Sequence variants of a minibinder against FliS

The target is the flagellar secretion chaperone FliS from Oceanospirillaceae: MYKGINQYRQIDTETAVHNASPHRLIQMLFEGALKSVTAAKGAMDNGSPAQLGEHIKKAATIIAGLEEGLDKENGGELAENLERLYQHAQDTLVLAQSEKSVAKLDQVTAILLELKSGWDQVAPSAD

The starting design is a 64-residue minibinder: SPNEPIIATLPPDIREALRSVLDVIRRAVELRRRAPNDPEAGRLARELIEYIYPAMAAEPYPPQ

A model of the two together, with the target as the first chain:
């Protein structure tokens, strides 16, 4: 019973990931992180501390994935600066939760939106 | 940018990191826009992706 339900959800998720280009996969991570930060803002207004913590953890996990994917040895200053931004965003999410700070969530949102906007404009070549 | 007031509240080193990243991305986008049929513009955009996220590009994608 339980296996069947998880199997269907896992297949659905894996199919989307298997078909995504590397560029699209990074877009999906930005989208997921932004969705989770938005949900955390909603939980600060109308949710429980447990709901806030869950959304913060999800956002931080996605941002950690963006950081983990970086080639820090060969990506040069670009990869180093991205790592710095992702680390700061993760730290800021922790503070946002402990302080219940919408302003800190807005700071994370602003960083992610600027990076996503730039990433969306970088299209892989068809060649 | 509508985010500029919020960006201004970030620590100086974080603001500079963001500016630096966005400058690189913007230069790649502008090159592609000004020369849309130029294979070098397309190659630069692809290399930016593969240069900073090689683990995502190293496997045949999508795996079938």
């Amino acid at each position: 019973m339980y296996k069947g339900i998880n199997q269907y959800r896992q297949i659905d998720t894996e199919t989307a990931v298997h078909n995504a280009s590397p560029h699209r996969l990074i877009q999906m991570l930005f989208e997921g992180a932004l969705k989770s930060v938005t949900a955390a803002k909603g939980a600060m207004d109308n949710g429980s501390p447990a709901q806030l913590g869950e959304h913060i953890k999800k956002a931080a996990t996605i941002i950690a994935g963006l950081e983990e994917g970086l080639d820090k040895e060969n990506g040069g200053e670009l990869a180093e600066n991205l790592e710095r931004l992702y680390q700061h965003a993760q730290d800021t999410l922790v503070l946002a939760q402990s302080e219940k700070s919408v302003a800190k969530l807005d700071q994370v949102t602003a960083i992610l939106l600027e990076l996503k906007s730039g990433w969306d404009q970088v299209a892989p070549s068809a060649d | 940018s509508p985010n500029e007031p919020i960006i201004a509240t970030l620590p100086p080193d974080i603001r500079e990191a963001l500016r630096s990243v966005l400058d690189v991305i913007r230069r790649a986008v502008e090159l592609r826009r000004r020369a849309p049929n130029d294979p070098e513009a397309g190659r630069l955009a692809r290399e930016l992706i593969e240069y900073i996220y090689p683990a995502m590009a190293a496997e045949p994608y999508p795996p079938q």

The site on FliS is mostly helical. The binder's first helix lies against target Q107, A110 and E114, its second covers target L78, L82, L85 and L115, and its third reaches target I26, W119 and the loop around D71. All structures and outcomes are computed rather than measured, with changes in binding read from how a structure prediction model scores each interface. Each variant is made from and compared with the template, the best design so far, and all edits are to the binder.

The first variant combines A17->S, Y53->W and P62->E, and ranks level with the template. In helix 2, S17 adds hydrogen bonds to target N81 and R84. In helix 3, W53 keeps only target I26 among the tyrosine's partners, and the pose shifts, while loop residue E62 makes no lasting contact. The gains and losses may offset each other.

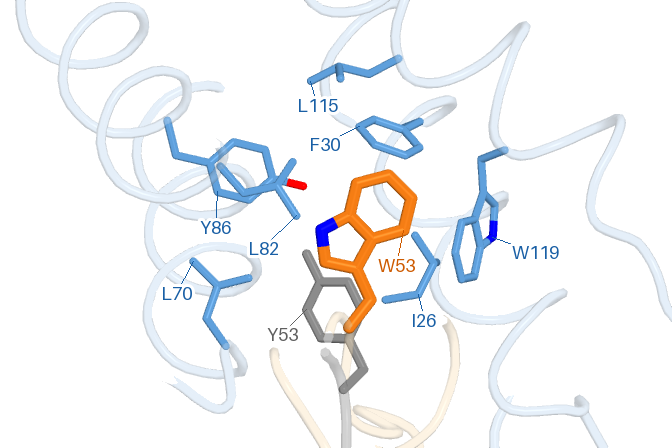
Y53->W, with the old side chain in gray, the new one in orange, and target residues including I26, Y86 and W119 in blue. These views use one predicted model apiece and draw its polar contacts as dashes; the text goes by what most predictions agree on, which may be fewer bonds.

P63->S leaves predicted binding essentially unchanged. Neither proline nor serine holds a contact with FliS from this position in the binder's tail.

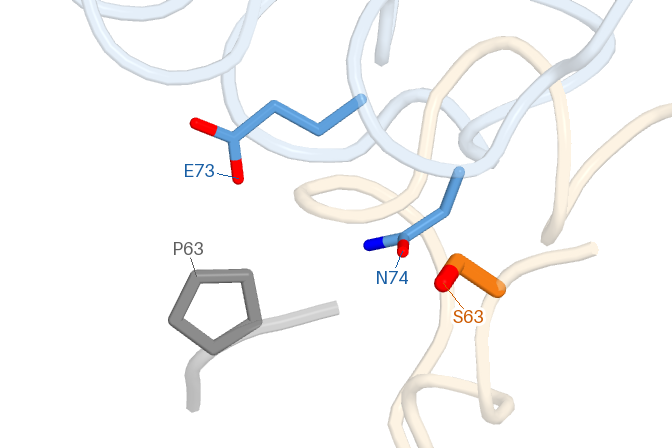
P63->S near target E73 and N74, with the old binder overlaid on the new pose.

Pairing V29->Q with I52->F gives a variant comparable by the score. Q29, in helix 2, adds a hydrogen bond to the backbone of target Q121. F52 reaches the nonpolar side chains of target I26, F30 and W119, but the pose shifts and hydrogen bonds to the backbone of target D71 and L66 are lost, perhaps cancelling the benefit.

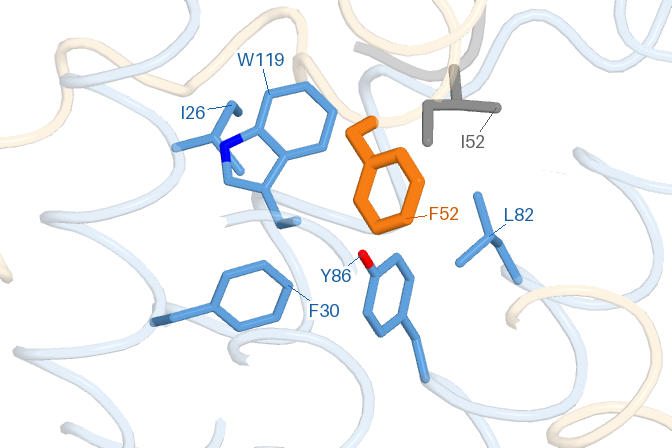
I52->F among target I26, F30, L82 and W119, with the old binder overlaid on the new pose.

With A17->T and P63->I, the ranking stays about the same. The larger T17 extends to target R84, while binder I14 loses that contact and binder S20 loses its hydrogen bond to target N81. I63 finds no stable partner.

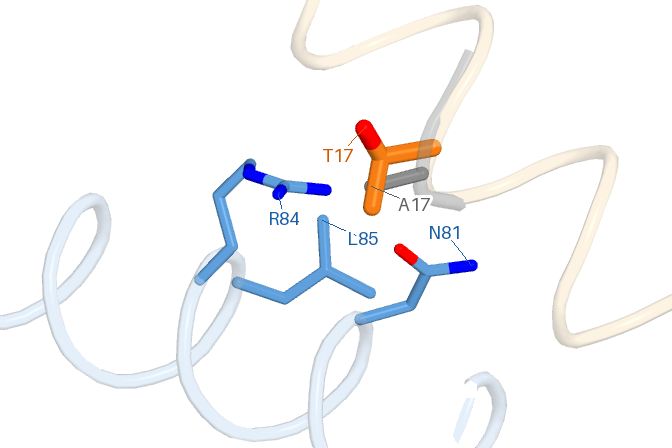
A17->T beside target N81, R84 and L85.

L18->K, R32->L and Y61->M together are predicted to impair binding severely. In the template, binder L18 rests against target L85, E114 and L115, whereas R32 and Y61 only graze FliS. The variant cannot be placed reliably, so its contacts are unknown. Burying a charge between leucines is a plausible cause, although the lysine is not tested alone.

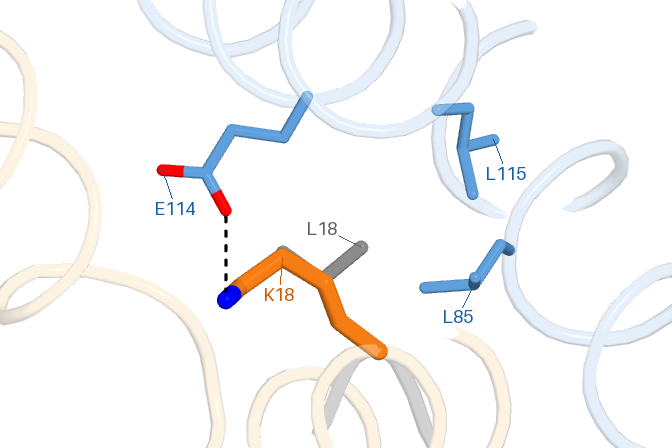
L18->K with target L85, E114 and L115.

The variant carrying I6->S, L10->D and R43->N ranks far lower. Binder I6 in helix 1 and L10 in the following loop normally cover target D106, Q107, A110 and I111. S6 hardly reaches this patch, D10 instead hydrogen-bonds to target H88, and binder S1 and N3 lose their hydrogen bonds to target E114. Position 43 stays out of the interface, so the loss of nonpolar packing is the likelier explanation.

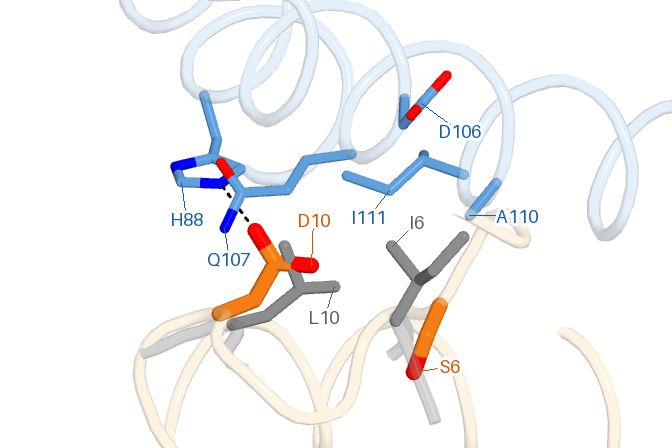
L10->D and I6->S near target H88, Q107, A110 and I111.

On its own, Y53->W has no clear effect on predicted binding. Tryptophan gives up the hydrogen bonds to target Y86 and the L66 backbone, but retains the tyrosine's packing and adds target L82 and W119. The larger ring may compensate for the missing hydroxyl.

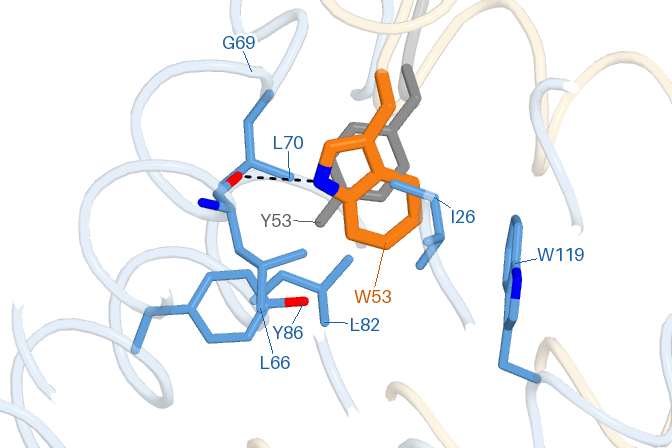
Y53->W among target I26, L66, L82, Y86 and W119.

Y51->L, in helix 3, ranks alongside the template. The tyrosine lies against target G75, whereas leucine only brushes that loop, suggesting that the ring contributes little in this pose.

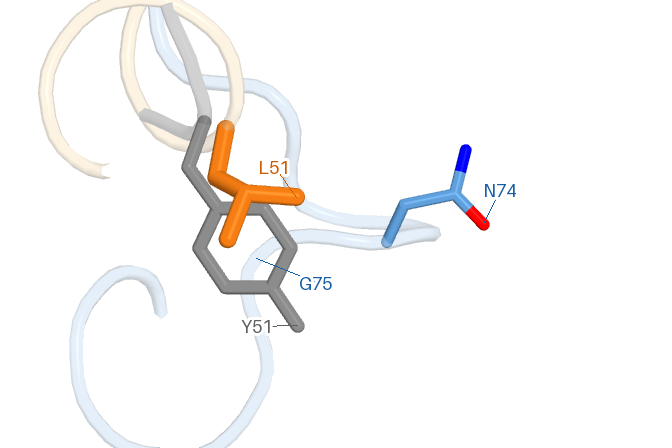
Y51->L beside target N74 and G75.

Combining L48->V, I49->V and Y53->F makes little difference to the score. The valines preserve contact with target V122 and W119, respectively. F53 still meets target I26 and G69 but cannot make the tyrosine's hydrogen bonds, which again appear dispensable.

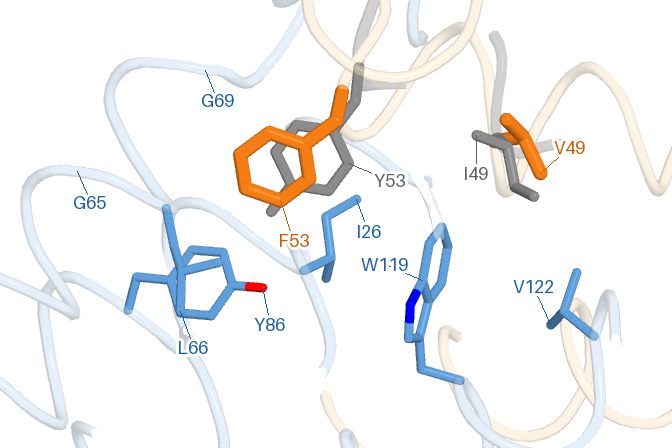
Y53->F and I49->V with target I26, G69, Y86 and W119.

R46->K with Y53->L is predicted to improve binding, and both edits enter the template. Position 46 has no lasting target contact before or after. L53 leaves the tyrosine's site around target I26 and L66 for target W119 and P124, and the pose shifts. Binder Y51 now hydrogen-bonds to the backbone of target L78, and binder A55 pairs backbone to backbone with target D71, while binder V24, L48 and I49 lose packing. The gain may come from this reseating of helix 3 more than from any single contact.

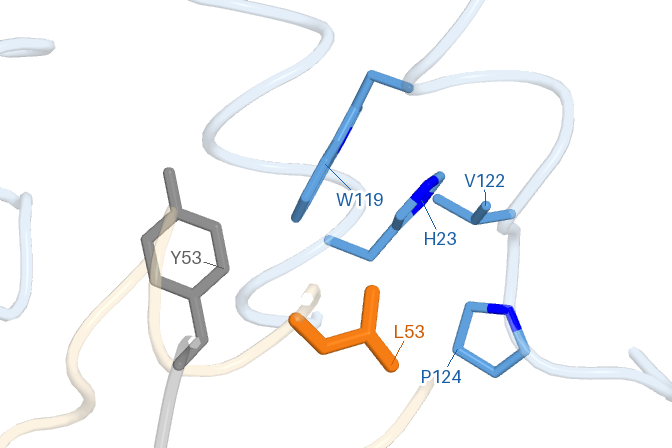
Y53->L near target H23, W119, V122 and P124, with the old binder overlaid on the new pose.

A17->S alone ranks about equal to the new template. Serine keeps the alanine's packing and again hydrogen-bonds to target N81 and R84. These bonds may do little more than replace bonds to water.

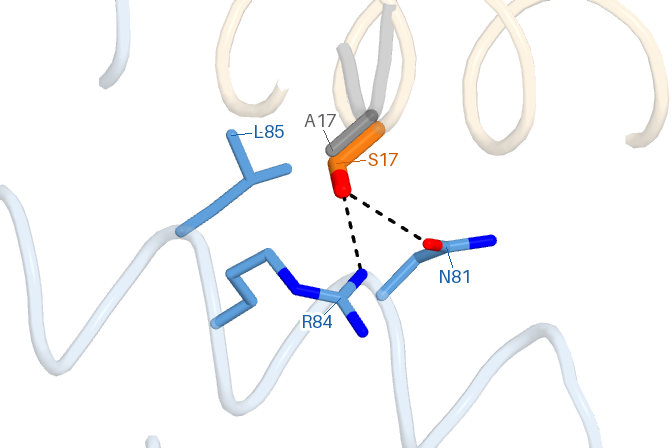
A17->S beside target N81, R84 and L85.

A variant with L10->T, M56->V and E59->W is far inferior by the score. T10 loses target I111 and scarcely reaches Q107, and the short V56 gives up the methionine's packing against target L82 and W119. W59, in the tail, picks up target L29, but the pose shifts and binder R32 and Y51 lose hydrogen bonds to the target backbone. Shortening the nonpolar side chains probably costs more than the tryptophan returns, though the edits cannot be separated.

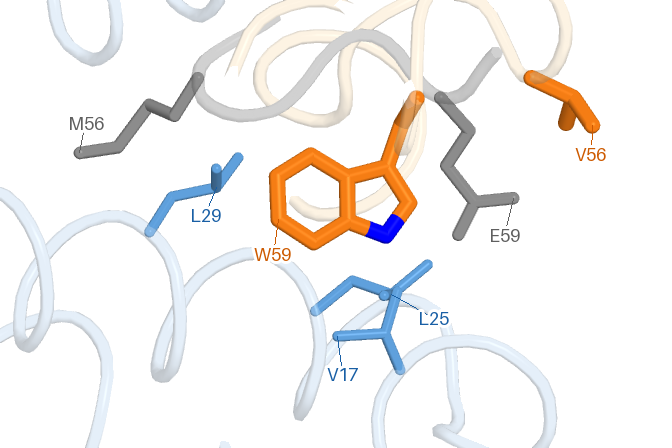
M56->V and E59->W with target V17, L25 and L29, the old binder overlaid on the new pose.

Together, A17->F, V21->W and R26->K are predicted to diminish binding. All lie in helix 2. F17 adds target R84, W21 reaches target L115, G118 and W119 and bonds to the E114 backbone, and K26 stays clear of FliS. Meanwhile binder I14 loses target R84, and binder L18 and L22 lose target E114. The large rings may be displacing neighbors that already fit well.

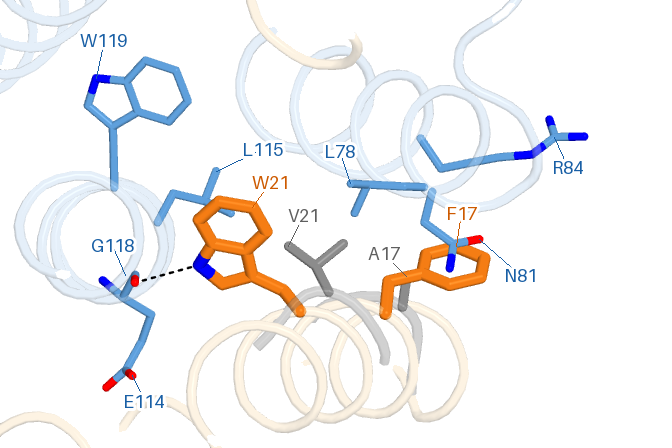
V21->W and A17->F among target L78, N81, R84, E114 and W119.

A57->G is predicted to boost binding and is carried forward. Alanine at this position, now in the loop after helix 3, lies against target I26 and W119, whereas glycine makes only glancing contact. The adjacent binder A58 moves from target G69 and D71 to P22 and W119, and binder Y51 loses its bond to target L78. The contacts alone do not explain the gain, but glycine's flexibility may let the loop settle more favorably.

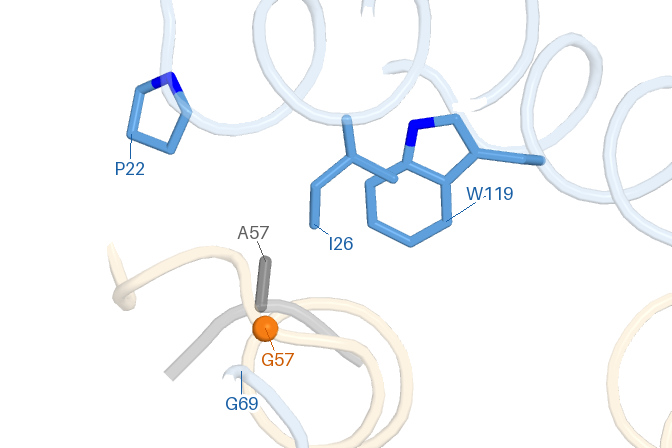
A57->G near target P22, I26, G69 and W119.

P54->R, in helix 3, is neutral by the score. Like the proline, the arginine only skims target D71, despite their opposite charges.

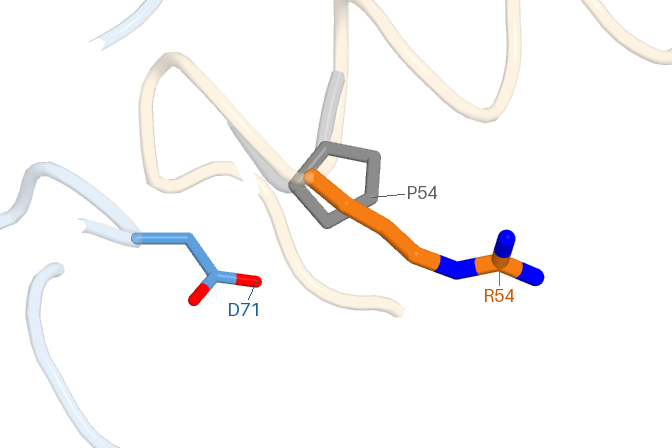
P54->R beside target D71.

I6->G, I14->M and L18->N produce a variant that ranks far below the template. G6 loses nearly all packing against target D106, Q107 and A110, while M14 adds target L85. N18 hydrogen-bonds to target E114 but no longer meets L115, and binder N3 loses its own bond to E114. As in the earlier variants edited at binder 6 or 18, removing nonpolar bulk is the probable cause.

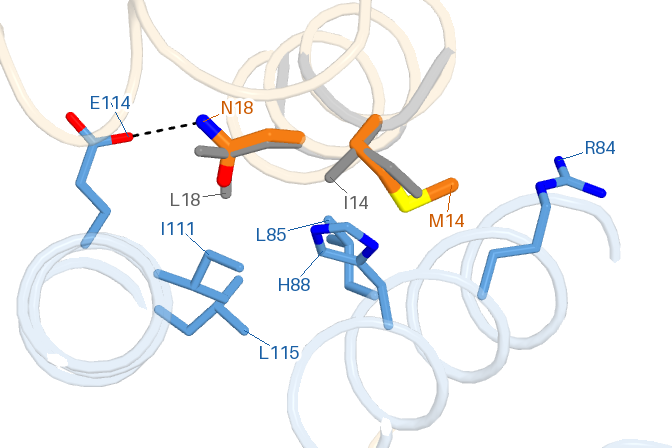
I14->M and L18->N with target R84, L85, H88, E114 and L115.

The combination of I49->L, L53->Y and P54->R is superior by the score and becomes the template. L49 makes firmer contact with target V122. Tyrosine returns to position 53 in a different site from its original one, against target H23, W119 and V122, with a hydrogen bond to the V122 backbone. R54 now rests on target D71 and N74, and binder Y51 regains its bond to target L78. Since P54->R alone is neutral, the gain probably needs at least one of the other edits.

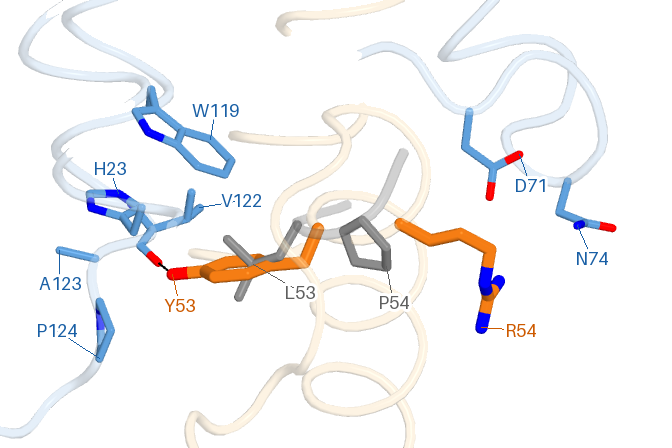
L53->Y and P54->R among target H23, D71, N74, W119 and V122.

This last variant is the best overall, ranking far higher than the start with a confidently predicted interface. Its net edits are R46->K, I49->L, P54->R and A57->G.

The final sequence is: SPNEPIIATLPPDIREALRSVLDVIRRAVELRRRAPNDPEAGRLAKELLEYIYRAMGAEPYPPQ

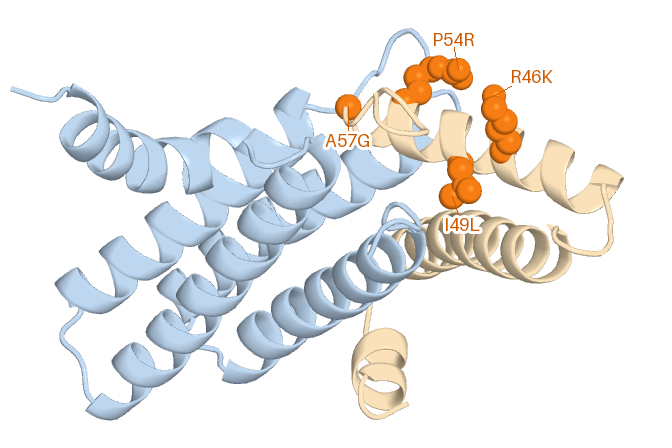
The final complex, with FliS in pale blue, the binder in pale orange and the side chains that differ from the start as orange spheres.

Against FliS, the predictions favor aliphatic side chains at binder 6 and 10 to cover target Q107, A110 and I111, leucine at 18 against target L85 and L115, and a long nonpolar residue such as methionine at 56 to reach target L82 and W119. Variants that shorten these residues or make them polar rank far lower, although each carries several edits. Compact residues suit binder 17 and 21. Placing large rings at both is best avoided, and extra hydrogen bonds from 17 bring no predicted benefit.

In helix 3, the favored arrangement puts binder L49 and Y53 against target V122, binder I52 and Y53 against target W119, and binder Y51 and A55 in hydrogen bonds with the target backbone, followed by glycine at 57. The preferred side chain at 53 appears to depend on how this helix sits, while the edits tried at tail positions 62 and 63 show no sign of affecting predicted binding.